Fitting a minibinder to a JAB domain-containing protein

The surface to be covered on this JAB domain-containing protein consists of a helix, an exposed strand edge and the largely nonpolar side chains between them, bordered by arginines. The binder is an 83-residue miniprotein. All structures and binding outcomes described here come from computation, not measurement.

Target sequence: MSHAITMTAAAWDTIRQEVSAVADGAETGGILLGHDLGDTLHVTIAGDPGPNAKRTPDRFLRDRDHAEQLAAQAWEKDRAQWVGEWHTHPATPPVPSPIDLTSYARHLHDPDLNFDRFVSVIIGRDGDNQTGVAGWIITDGAATLVPLRIGELQ

Starting binder sequence: MKKKKIKRLIVIVIYGKDGTITALFDFAKVDEYEEVLKELLKEVKEDKDYDNYEYISVFVWNADVDTEEVELKYVKSKTIKFN

Each mutant is made from, and compared with, the incumbent, meaning the best design so far.

The first mutant carries V65L, and computed binding goes up sharply. The starting design has no reliable placement on the target, whereas the mutant docks with the backbone of its loop residue Leu65 hydrogen-bonded to target Arg106. Valine has the same backbone groups, so this contact alone does not explain the gain. The mutant becomes the incumbent.

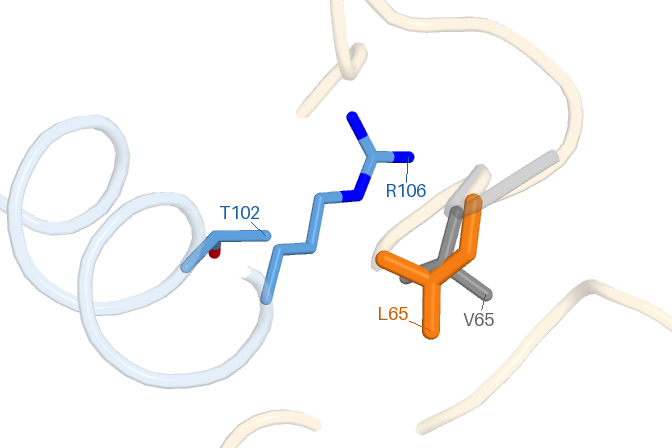
V65L is shown with target Thr102 and Arg106, with the old side chain in gray, the new one in orange and target residues in blue. The close-ups each come from a single predicted structure, whose polar contacts are dashed; some don't hold up in repeat predictions, and the text doesn't count them.

With M1L/A23L, computed binding goes up. Binder position 23, in the second strand, keeps its backbone hydrogen bond to target Ala143, and leucine now reaches target Pro96, Leu101 and Trp136. Position 1 makes no lasting contact either way. Filling a nonpolar hollow is therefore the likelier cause, although the mutations are not tested separately. Both are carried forward.

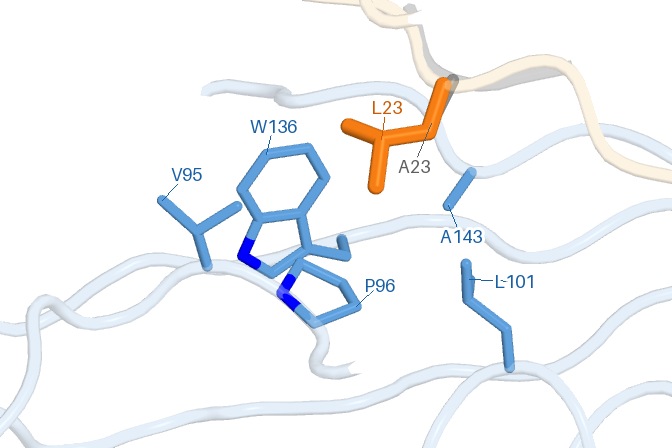
A23L is shown with target Val95, Pro96, Leu101, Trp136 and Ala143.

F27I sends computed binding down. Binder Phe27, farther along the second strand, rests against target Thr102, and isoleucine touches both Thr102 and Ala105. Binder Phe25 also gains contacts, but Ile21 loses its packing against target Trp136 and Leu145 and its backbone bond to Leu145. The branched side chain may shift the strand and loosen its other end. Phe27 stays.

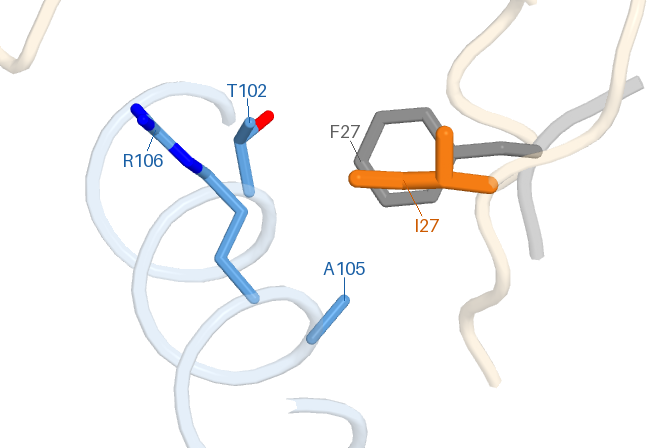
F27I appears beside target Thr102, Ala105 and Arg106.

Computed binding drops steeply for L9N/E69Q, which cannot be placed with confidence. In the incumbent, first-strand Leu9 lies against target Pro98, while loop residue Glu69 only grazes target Arg59. Putting a polar amide at a nonpolar contact is a plausible cause, but the pair leaves this unproven. Neither mutation is kept.

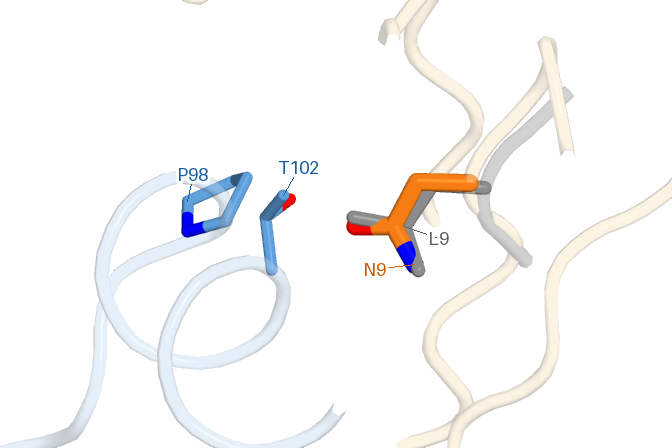
L9N is shown with target Pro98 and Thr102.

For L23Y/V70W, computed binding goes down. Binder Tyr23 retains the contacts of leucine. In the binder loop, Trp70 still touches target Thr102 and adds Arg106, but lacks the backbone bond that Val70 makes to Arg59. Binder Leu65 also loses its bond to Arg106, while Glu69 gains a salt bridge to Arg59. The extra bulk may displace the loop, and the incumbent stands.

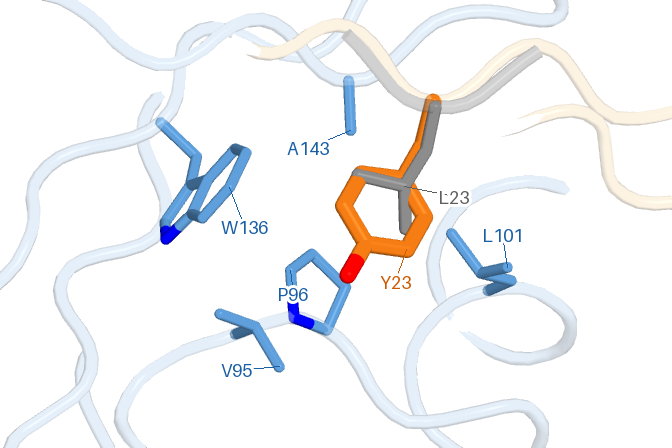
L23Y appears among target Val95, Pro96, Leu101, Trp136 and Ala143.

L23S takes computed binding far down and leaves no dependable docked structure. This lone mutation removes the side chain that meets target Pro96, Leu101 and Trp136. Serine could still pair its backbone with target Ala143, but is probably too small and polar for the hollow. Leu23 is retained.

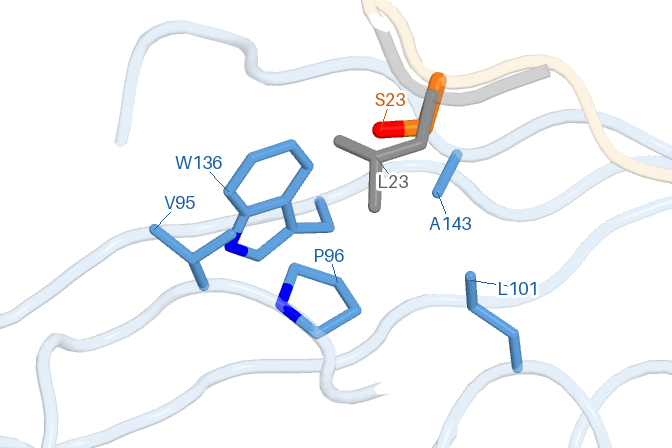
L23S is shown with target Val95, Pro96, Leu101, Trp136 and Ala143.

The mutant F27Y/E69S lowers computed binding. Binder Tyr27 keeps its packing against target Thr102 and adds a hydrogen bond to it. Meanwhile Ser69 gives up the glancing contact with target Arg59, and binder Leu65 loses its backbone bond to target Arg106. The new bond apparently fails to offset the other changes, and both mutations are discarded.

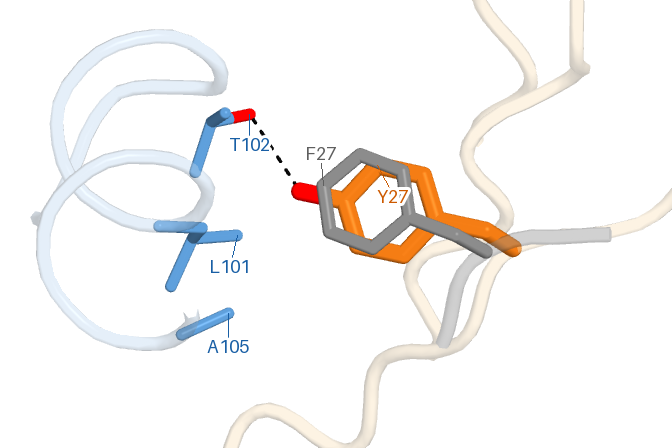
F27Y appears beside target Leu101, Thr102 and Ala105.

With V11Q/F25M/W61L, computed binding falls a long way, and no credible complex emerges. The incumbent's first-strand Val11 and second-strand Phe25 both meet target Leu101, and its third-strand Trp61 lies against target Pro98. Phe25 also covers target Gly141 and Ala142 and pairs with the Gly141 backbone. Adding polarity while removing aromatic rings probably erodes this nonpolar face, though no one mutation can be blamed. None is kept.

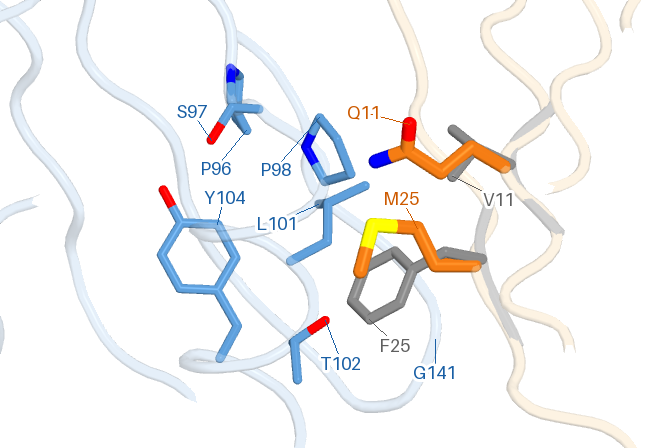
F25M and V11Q are laid onto the earlier design's pose, near target Pro98, Leu101, Tyr104 and Gly141.

K48P/L72P leaves computed binding about level. Both sites are in binder loops: position 48 makes no steady contact, and Pro72 meets target Pro98 and Ile99 as leucine does. The backbones of binder Asp64 and Glu68 gain bonds to target Arg106 and Arg59, respectively, but Val70 loses its contacts and Glu71 approaches the like-charged target Asp58. Gains and losses seem to cancel, and the incumbent remains.

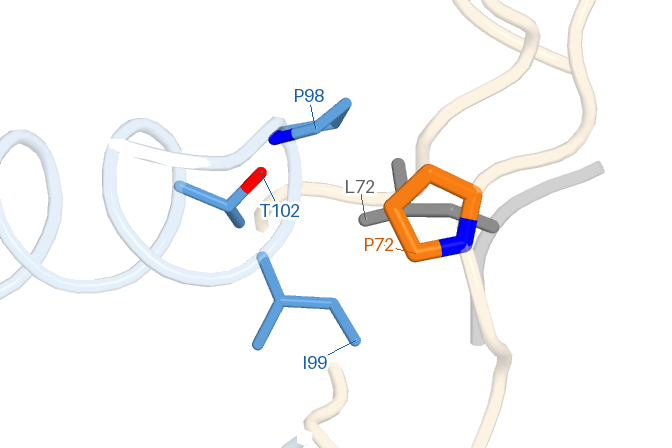
L72P is shown with target Pro98, Ile99 and Thr102.

Computed binding is essentially unchanged by D49A. Neither aspartate nor alanine at this binder loop position engages the target, which probably explains why removing the charge matters little. The mutation is not adopted.

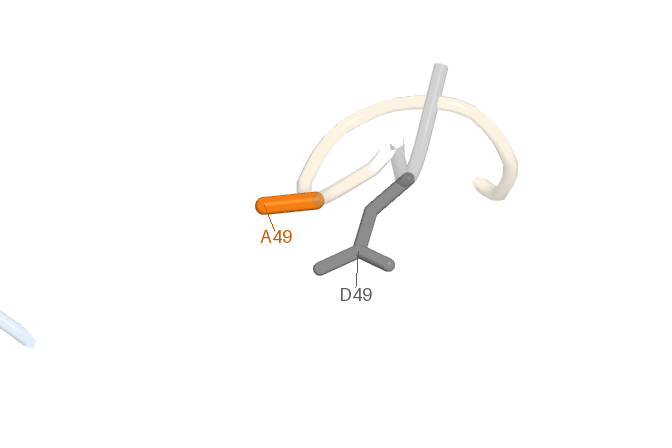
D49A is shown with the old binder laid onto the new pose and no target residue near enough to draw.

F25Y/L65R/E69G drives computed binding far down, with no trustworthy placement. Tyrosine adds a hydroxyl where binder Phe25 fits against target Leu101, Gly141 and Ala142. Arg65 brings positive charge to a site that bonds to target Arg106, and Gly69 removes a negative charge near target Arg59. Crowding, repulsion or a looser loop could each contribute. The incumbent is retained.

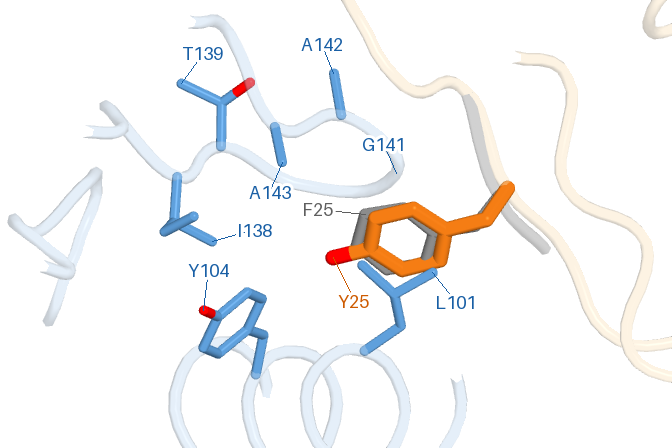
F25Y appears with nearby target residues, including Leu101, Tyr104, Gly141 and Ala142.

For I21L/Y74L, computed binding goes up. Like isoleucine, Leu21 in the binder's second strand sits against target Trp136 and Leu145 and pairs with the Leu145 backbone. Position 74, in the fourth strand, has no stable contact before or after. The contacts do not explain the gain, which might reflect side-chain fit or the binder's own fold. This mutant becomes the incumbent.

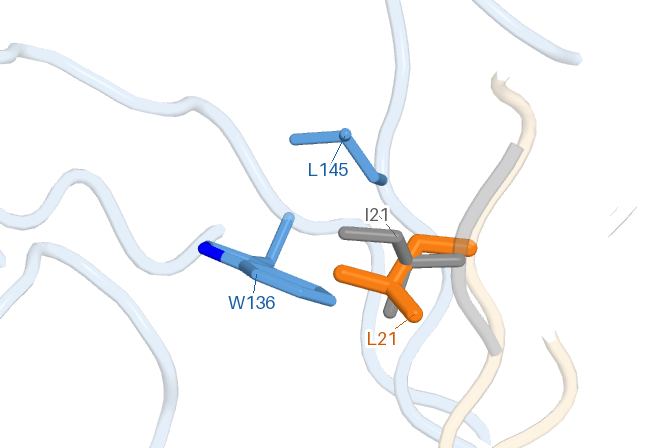
I21L is shown with target Trp136 and Leu145.

V70Y/E71T/L72P raises computed binding. In this binder loop, position 70 trades packing against target Thr102 for a backbone bond to Arg59. Thr71 also hydrogen-bonds to Arg59, where glutamate makes no steady contact, and Pro72 preserves the packing against target Pro98 and Ile99. Binder Glu68 gains a backbone bond to Arg59 and touches target Leu61. The loop seems better arranged around the arginine, and all three mutations are carried forward with shared credit.

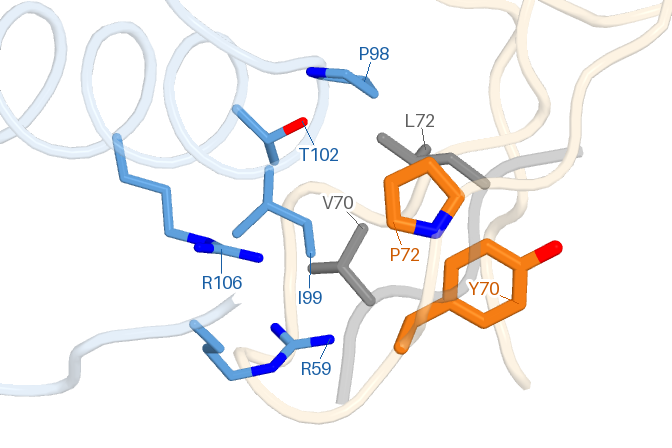
L72P and V70Y appear with target Arg59, Pro98, Ile99, Thr102 and Arg106.

With E54D, computed binding holds about steady. The mutation shortens an acidic side chain in the binder's third strand, and neither version has a persistent target contact to gain or lose. Glu54 stays.

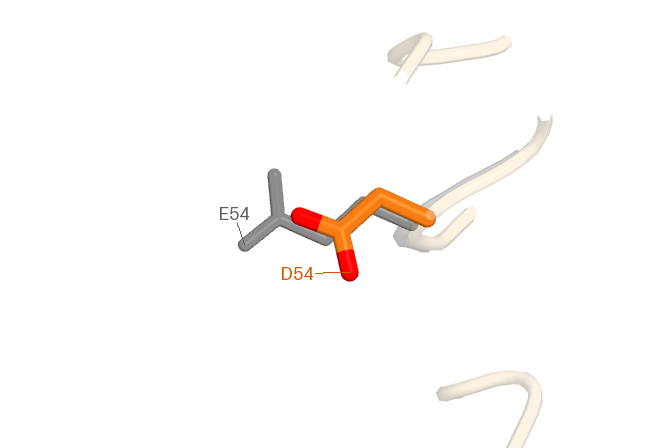
E54D is shown with no target residue close enough to draw.

Computed binding goes down for L23T/F27Y/E68L. Binder Thr23 keeps its backbone bond and its contact with target Leu101, but loses Val95, Pro96 and Trp136. Binder Tyr27 adds hydrogen bonds to target Leu101 and Thr102, and Leu68 adds packing against target Thr102, Ser103 and Arg106, while the loop's bonds to the arginines are reshuffled. As L23S suggests, underfilling the hollow may cost more than these additions return. The incumbent stands.

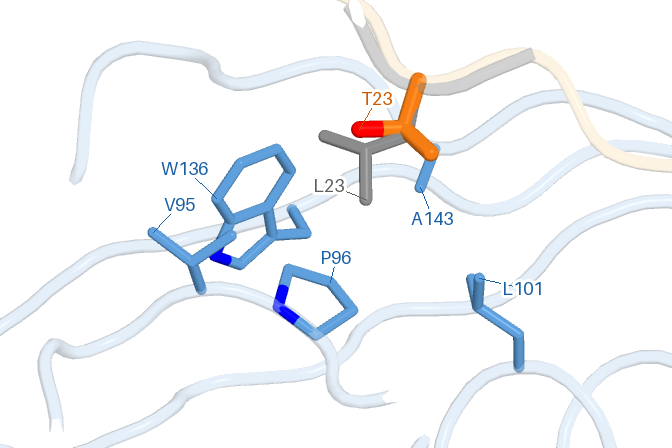
L23T appears among target Val95, Pro96, Leu101, Trp136 and Ala143.

V11K/L24V/F27M brings computed binding down sharply and yields no reliable complex. Lysine puts a charge where binder Val11 meets target Leu101, and methionine replaces the ring lying against target Thr102 and Ala105. Binder Leu24 only brushes target Gly141 and Ala142. Burying a charge is a likely penalty, although it is not isolated here. These mutations are dropped.

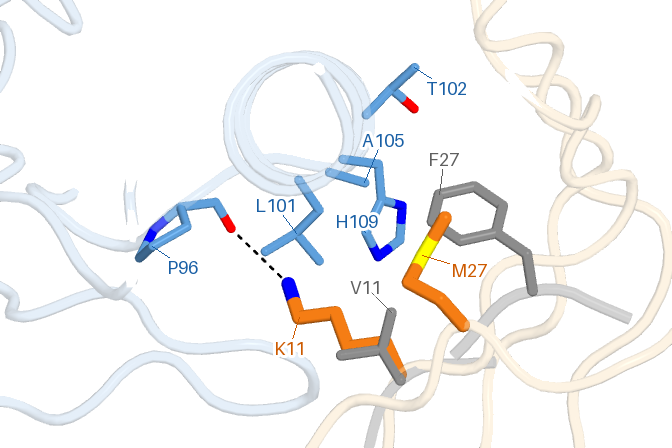
F27M and V11K are shown with target Pro96, Leu101, Thr102, Ala105 and His109.

The best design overall combines M1L/I21L/A23L/V65L/V70Y/E71T/L72P/Y74L. Its computed binding is far above that of the start, and its interface is predicted with confidence.

Final binder sequence: LKKKKIKRLIVIVIYGKDGTLTLLFDFAKVDEYEEVLKELLKEVKEDKDYDNYEYISVFVWNADLDTEEYTPKLVKSKTIKFN

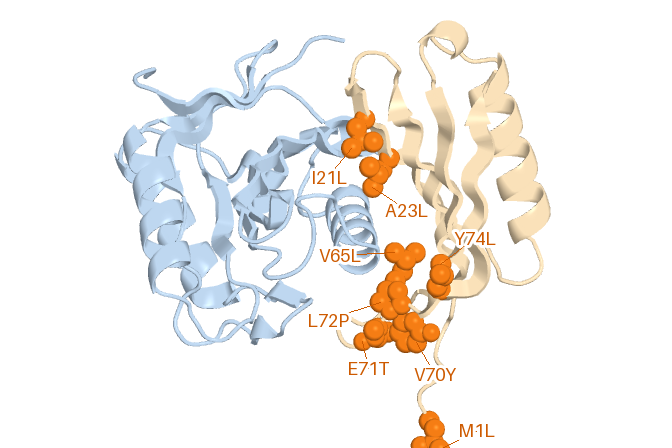
The whole final complex shows the target in pale blue, the binder in pale orange and the side chains that differ from the start as orange spheres.

The predictions favor a binder strand whose positions 21, 23 and 25 pair with the backbone of target Leu145, Ala143 and Gly141, and whose side chains are nonpolar. The clearest preference is for leucine at 23, against target Val95, Pro96, Leu101 and Trp136. Phenylalanine is preferred at 27. Binder Leu21 and Phe25, together with Leu9, Val11 and Trp61 over the target helix, complete the face, though their support comes from combined mutations.

The models also favor a binder loop, spanning positions 64 to 72, that offers backbone hydrogen bonds to target Arg59 and Arg106, with leucine at 65 and the combination of Tyr70, Thr71 and Pro72. They argue against small polar residues at 23 and, less directly, against polar or charged residues at 9 and 11, or extra contacts gained at the expense of the strand pairing and the loop's hold on the arginines.